Biochemist: The target is FAM136A from Xenopus laevis: MAEEHQNRLQNAVDSMVKSLERDNIRKMQGKMFRCSAQCCEDNGASMQQVHHCIERCHTPLAQAQSLVTTELERFQNRLSRCTMNCSDQAKDAFDSGSKEAQVKAQLEGCVIKCAEEHMNLIPSMTKKLKDALAQADK

The starting binder is this nanobody: EVQLLESGGGLVQPGGSLRLSCAASGFTSFVYALSWVRQAPGKGPEWVSGIDVIFGTTYYADSVKGRFTISRDNSKNTLYLQMNSLRAEDTAVYYCAKSGARDVPSLNFDYRGQGTLVTVSS

How does it sit?

Structural biologist: Against a helical surface. In CDR1, Phe30 nestles among target Leu9, Gln10, Val13, Phe75, Gln76 and Leu79, with a backbone hydrogen bond to Gln76, while Val31 meets target Leu72 and Glu73. In CDR2, Ile54 rests on target Thr69 and Leu72, and Phe55 on target Ile25, Gln65 and Val68. CDR3's Arg102 hydrogen-bonds to target Thr70 and forms a salt bridge with Glu73. Numbering is sequential along each chain, not by an antibody scheme. All structures and outcomes here are computed predictions, untested by experiment.

Biochemist: What does the binder mutation p.Ser29Glu do?

Structural biologist: Ser29, in CDR1, grazes target Gln10 and Gln76. Predicted binding is essentially unchanged, so the start remains our working design, the best so far and the basis for each comparison. The longer glutamate lies against target Gln76, and the pose shifts, without a net benefit.

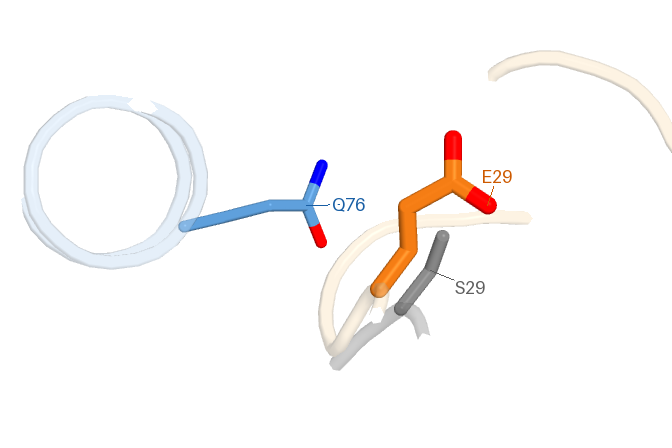
p.Ser29Glu beside target Gln76, with the old side chain gray, the new one orange and the target blue. Each close-up shows one of several predicted models, with close polar atoms joined by dashes; the text follows the consensus of the predictions, so the two can differ.

Biochemist: And p.Ala33Ser + p.Thr57Asn + p.Ala101Asn + p.Arg102Gly?

Structural biologist: Ala33 in CDR1 and Ala101 in CDR3 have no lasting contacts, CDR2's Thr57 brushes target Gln65, and Arg102 holds target Thr70 and Glu73. This ranks slightly worse and is dropped. Asn57 hydrogen-bonds to target Gln65 and Asn101 grazes Glu73, but the arginine's bonds and Ile54's packing disappear, perhaps outweighing that gain.

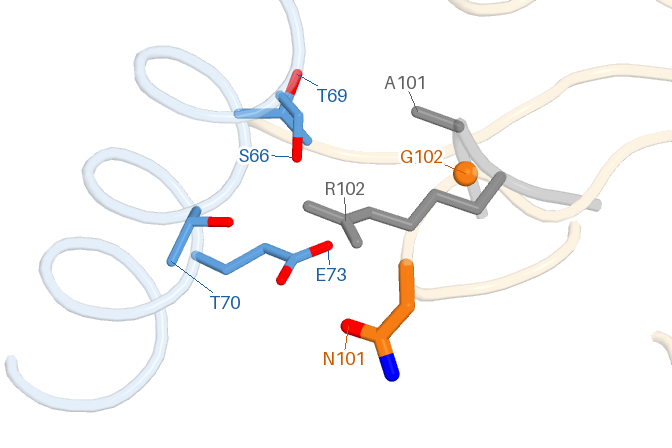
p.Arg102Gly + p.Ala101Asn with target Ser66, Thr69, Thr70 and Glu73.

Biochemist: What about p.Thr57Asn alone?

Structural biologist: Thr57 only just reaches target Gln65. The modelled interaction gets stronger, and this becomes the working design. Asn57 hydrogen-bonds to that glutamine, probably because its amide extends farther than threonine's hydroxyl.

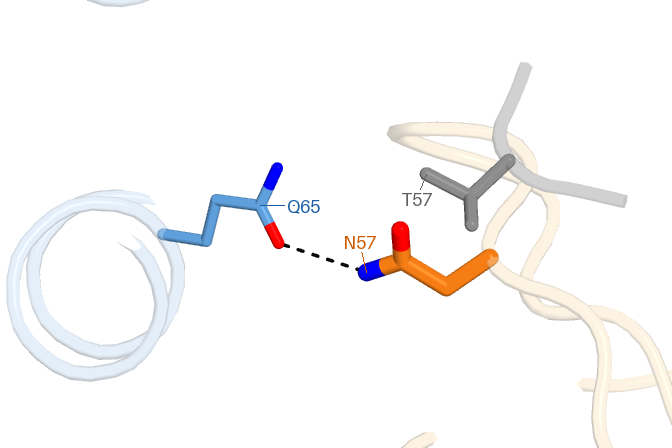
p.Thr57Asn with target Gln65.

Biochemist: How does p.Asp52Gln + p.Gly100Arg + p.Arg102Lys + p.Pro105Arg fare?

Structural biologist: Asp52 is in CDR2 and the others in CDR3; only Arg102 engages the target, at Thr70 and Glu73. The ranking hardly moves, so nothing is kept. Lys102 loses those bonds and Arg100 skims target Glu73. Possibly in compensation, Val31 gains target Thr69 and a backbone hydrogen bond to Gln76, while Ile54 reaches target Val17.

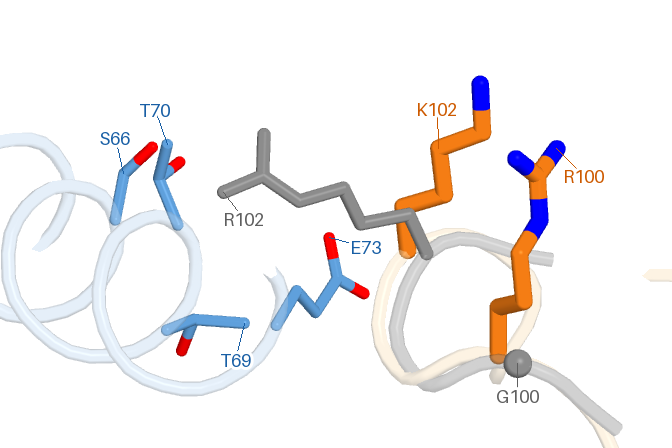
p.Arg102Lys + p.Gly100Arg with target Ser66, Thr69, Thr70 and Glu73.

Biochemist: What happens with p.Phe30Met + p.Phe55Thr?

Structural biologist: Phe30 fills the patch around target Val13 and Phe75, and Phe55 now covers target Gln65 and Val68. The modelled interface deteriorates sharply, and both mutations are discarded. No reliable pose emerges. Lost aromatic packing is a plausible cause, but I can't separate the two effects.

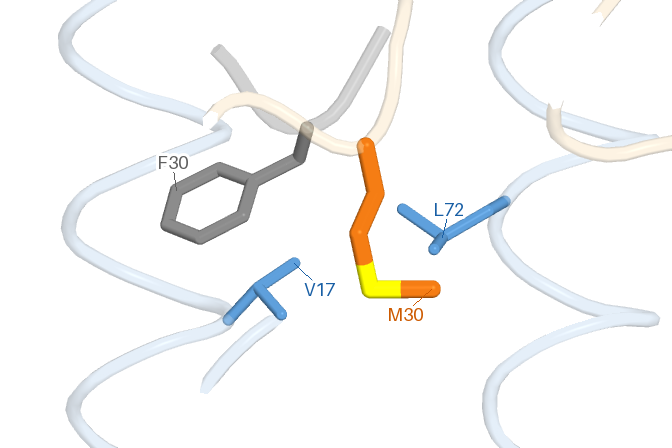
p.Phe30Met with target Val17 and Leu72, the old binder laid onto the new pose.

Biochemist: And p.Ser29Glu + p.Asp52Gln + p.Gly100Arg + p.Arg102Lys?

Structural biologist: Ser29 skims target Gln10 and Gln76, Arg102 bonds to target Thr70 and Glu73, and the others have no stable partner. Predicted binding is slightly improved, making this the working design. Glu29 leans on target Gln76, Val31 gains a backbone hydrogen bond to it, and Ile54 adds target Val17. Gln52, Arg100 and Lys102 make no persistent contact. This step alone can't apportion the credit.

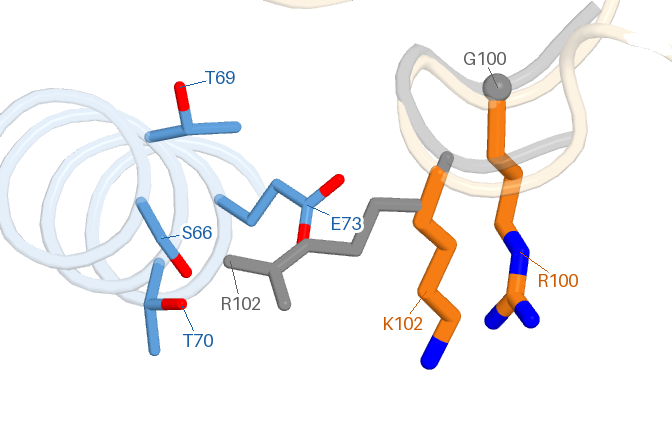
p.Arg102Lys + p.Gly100Arg near target Ser66, Thr69, Thr70 and Glu73.

Biochemist: What does p.Ile54Met do?

Structural biologist: Ile54 sits against target Val17 and Leu72. Methionine ranks worse, so isoleucine stays. Met54 keeps both partners and adds target Val68 and Thr69, so the contacts don't explain the result. Immobilizing a more flexible side chain may carry a cost.

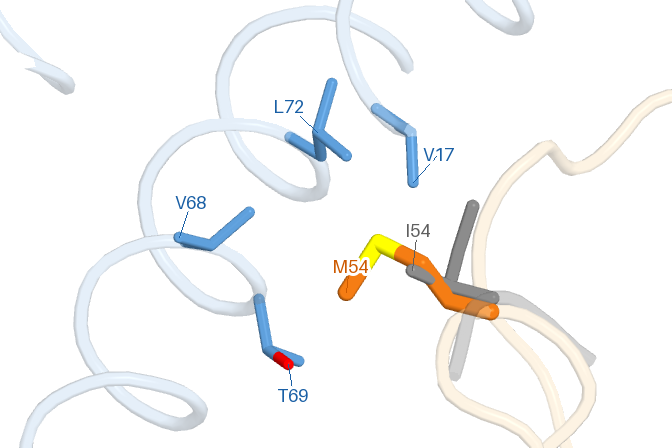
p.Ile54Met with target Val17, Val68, Thr69 and Leu72.

Biochemist: How about p.Glu29Ser + p.Asn57Ser + p.Arg100Asn + p.Pro105Arg?

Structural biologist: Glu29 contacts target Gln76 and Asn57 bonds to target Gln65; Arg100 and Pro105 lack regular partners. The modelled interaction gets much weaker, and the set is dropped. Both serines merely graze the target, and Ile54 leaves target Leu72. Ala101 and Lys102 gain backbone hydrogen bonds to target Glu73, apparently too little to compensate.

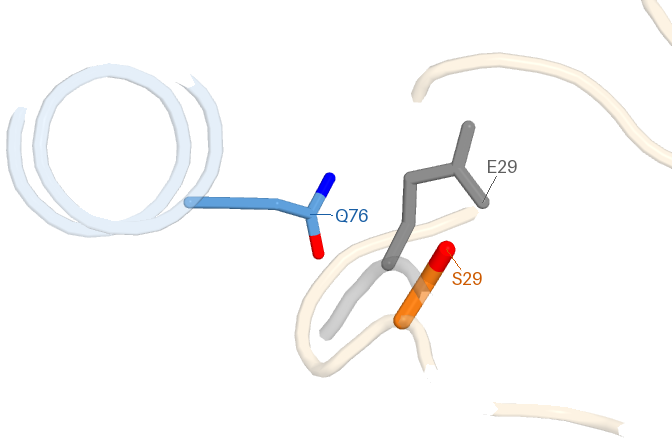
p.Glu29Ser with target Gln76.

Biochemist: And p.Ile54Asp?

Structural biologist: That replaces the hydrophobic contact with target Val17 and Leu72. Predicted binding is about the same, and the working design stands. Asp54 hydrogen-bonds to target Thr69, Phe55 picks up target Val17 and Glu21, and Lys102 meets target Glu73. A polar bond and rearranged packing seem to offset the loss.

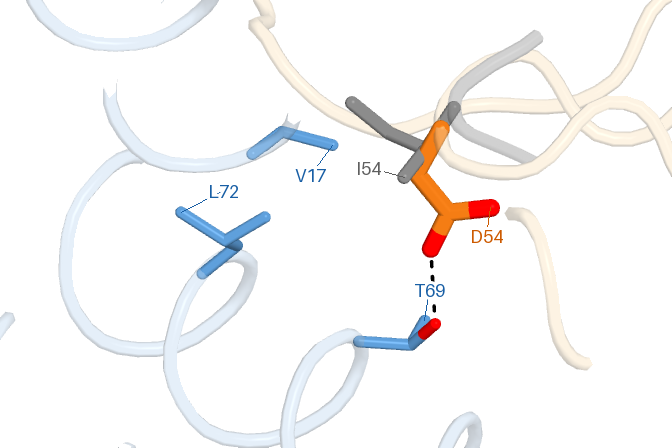
p.Ile54Asp with target Val17, Thr69 and Leu72.

Biochemist: What does p.Glu29Ser do by itself?

Structural biologist: Glu29 rests against target Gln76. The reversion ranks worse, so glutamate stays. Ser29 hardly reaches that glutamine and Ile54 loses target Leu72, although Arg100 and Lys102 form salt bridges with target Glu73 and Ala101 adds a backbone bond. Glutamate's reach probably helps in this background, but its neutral result in the first step suggests that context matters.

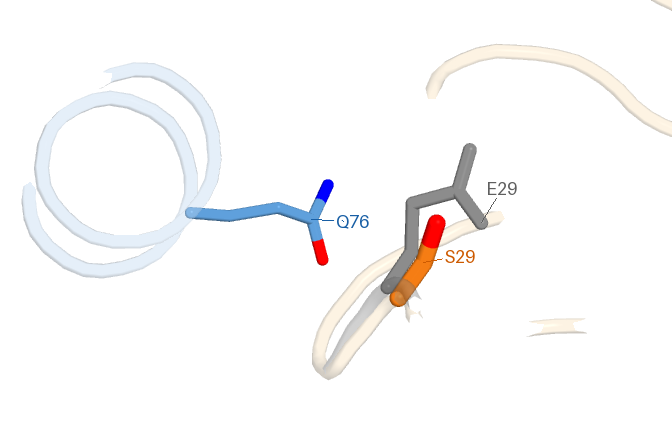
p.Glu29Ser beside target Gln76.

Biochemist: What about p.Phe55Tyr + p.Asn57Thr?

Structural biologist: Phe55 lies on target Gln65 and Val68, and Asn57 bonds to the same glutamine. Predicted binding is greatly reduced, and neither is kept. The pose is too uncertain to read contacts from. Giving up asparagine's hydrogen bond probably contributes; tyrosine's added hydroxyl can't be judged separately.

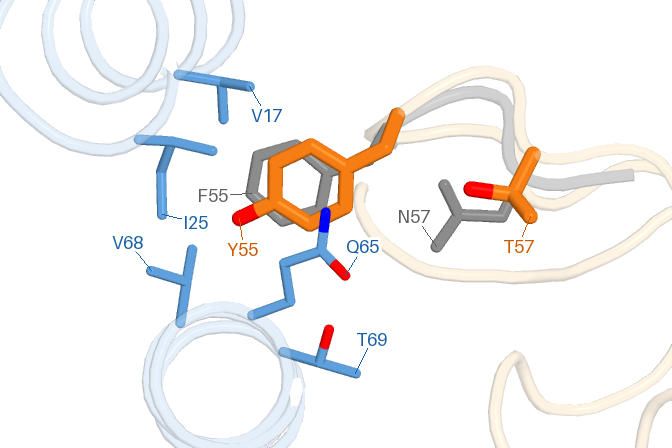
p.Phe55Tyr + p.Asn57Thr with target Val17, Ile25, Gln65, Val68 and Thr69.

Biochemist: And p.Glu29Ser + p.Asn57Ile + p.Ser99Thr + p.Ala101Pro?

Structural biologist: Glu29 and Asn57 engage target Gln76 and Gln65, respectively. In CDR3, Ser99 has no consistent contact and Ala101 brushes target Thr69 and Glu73. This ranks far worse and is set aside. Ile57 presses on target Gln65 without hydrogen-bonding, while Pro101 touches target Thr69 and Gln52 bonds to it. Ser29 only grazes target Gln76, Val31 loses its backbone bond, and Ile54 loses its packing. Those losses together may explain the drop.

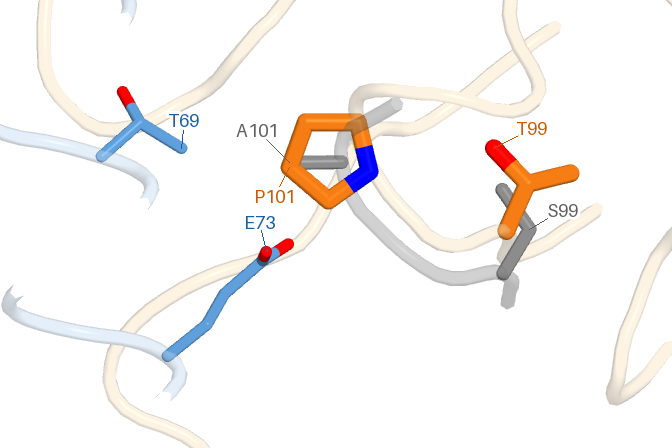
p.Ala101Pro + p.Ser99Thr with target Thr69 and Glu73.

Biochemist: How does p.Phe30Val + p.Val31Ser + p.Ile54Leu + p.Asn57Phe fare?

Structural biologist: Phe30 occupies the patch around target Phe75, and Val31 contacts target Thr69, Leu72, Glu73 and Gln76. Ile54 covers target Val17 and Leu72, and Asn57 bonds to target Gln65. The modelled interface deteriorates severely, so the working design is retained. There is no trustworthy pose. Shrinking CDR1's hydrophobic side chains while removing a CDR2 amide may strip away too much at once.

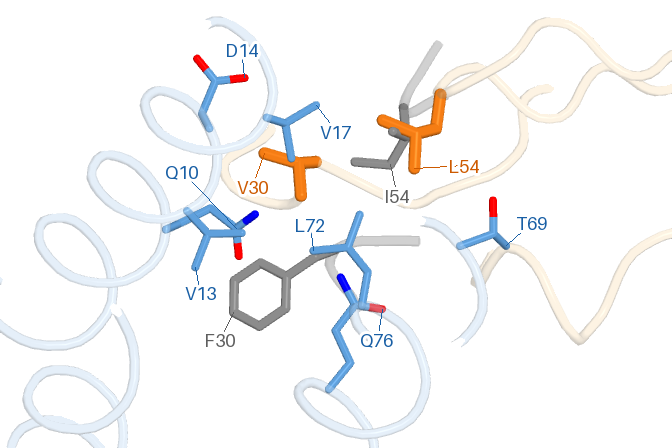
p.Phe30Val + p.Ile54Leu with target Gln10, Val13, Asp14, Val17, Thr69, Leu72 and Gln76.

Biochemist: What about p.Phe30Ser?

Structural biologist: The ring touches target Leu9, Gln10, Val13, Phe75, Gln76 and Leu79. Without it the modelled interaction gets weaker, so Phe30 stays. Ser30 retains only the backbone hydrogen bond to target Gln76. Val31 adds packing there, and Ala101 and Lys102 gain backbone bonds to target Glu73, but these apparently can't replace a large ring on a mostly hydrophobic patch.

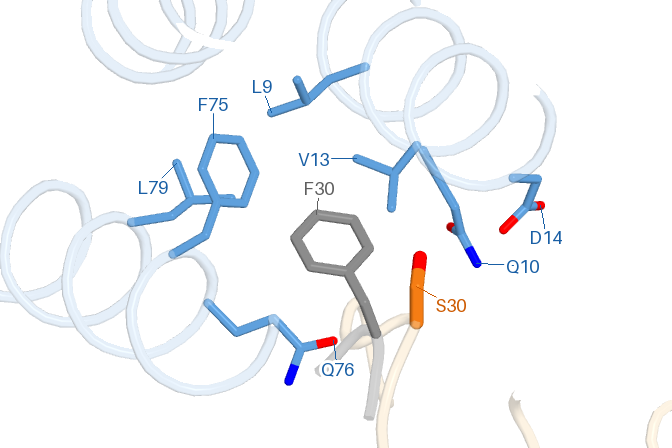
p.Phe30Ser with target Leu9, Gln10, Val13, Asp14, Phe75, Gln76 and Leu79.

Biochemist: And p.Glu29Ser + p.Lys102Gly?

Structural biologist: Glu29 lies against target Gln76, while Lys102 has no settled partner. Predicted binding is reduced, and the pair is dropped. Both new residues only skim the target, and Ile54 loses target Leu72, though Arg100 gains a salt bridge and Ala101 a backbone bond to target Glu73. This resembles p.Glu29Ser alone, so losing glutamate could account for it.

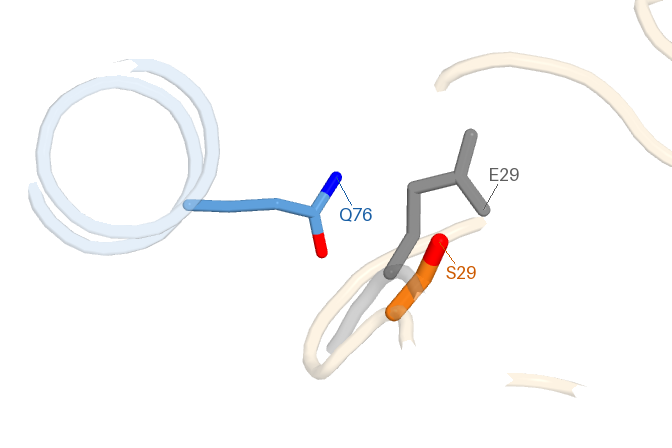
p.Glu29Ser near target Gln76.

Biochemist: What happens with p.Ala33Ser + p.Phe55Gln?

Structural biologist: Ala33 makes no lasting contact, and Phe55 covers target Gln65 and Val68. The modelled interface improves, and both mutations enter the working design. Gln55 hydrogen-bonds to target Thr69 and lies against Leu72. Gln52 also bonds to target Thr69, while Val31 and Asn57 settle against target Gln76 and Gln65, respectively. Phe30 gives up packing with target Gln76 and Leu79, and Ile54 with target Leu72. Amides plausibly suit the threonine's hydroxyl, though Ser33, still without a partner, might help indirectly.

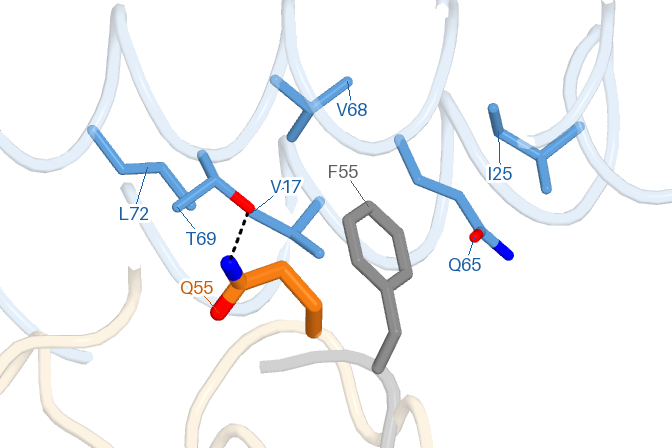
p.Phe55Gln with target Val17, Ile25, Gln65, Val68, Thr69 and Leu72.

Biochemist: Which design is best overall?

Structural biologist: That one, carrying p.Ser29Glu + p.Ala33Ser + p.Asp52Gln + p.Phe55Gln + p.Thr57Asn + p.Gly100Arg + p.Arg102Lys. It ranks far better than the start, with moderate confidence in its predicted interface. Its sequence is: EVQLLESGGGLVQPGGSLRLSCAASGFTEFVYSLSWVRQAPGKGPEWVSGIQVIQGNTYYADSVKGRFTISRDNSKNTLYLQMNSLRAEDTAVYYCAKSRAKDVPSLNFDYRGQGTLVTVSS

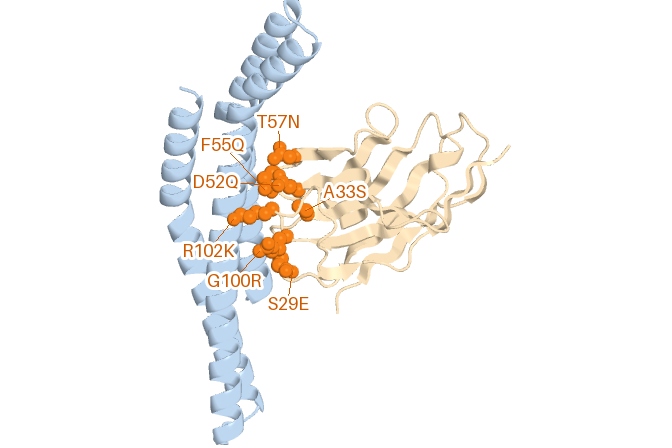
The whole final complex, with the target pale blue, the binder pale orange and side chains that differ from the start as orange spheres.

Biochemist: So what does this target want from a binder?

Structural biologist: The predictions favor hydrophobic packing from CDR1 and hydrogen-bonding amides from CDR2. In CDR1, that means phenylalanine at 30 against target Val13 and Phe75, compact Val31 on target Leu72, and, in the later background, Glu29 reaching target Gln76. In CDR2, it means Asn57 at target Gln65 and Ile54 on target Val17, although aspartate is tolerated at 54 alongside Phe55. Glutamines at 52 and 55 appear to suit target Thr69, but neither is assessed alone. In CDR3, Ala101 and Lys102 end up holding target Glu73 through packing and backbone hydrogen bonds.

The predictions argue against serine at binder positions 29 or 30, methionine at 54, and replacing Asn57. They also discourage chasing extra contacts for their own sake: several designs gain bonds to target Glu73, even salt bridges, yet lose packing elsewhere and rank worse.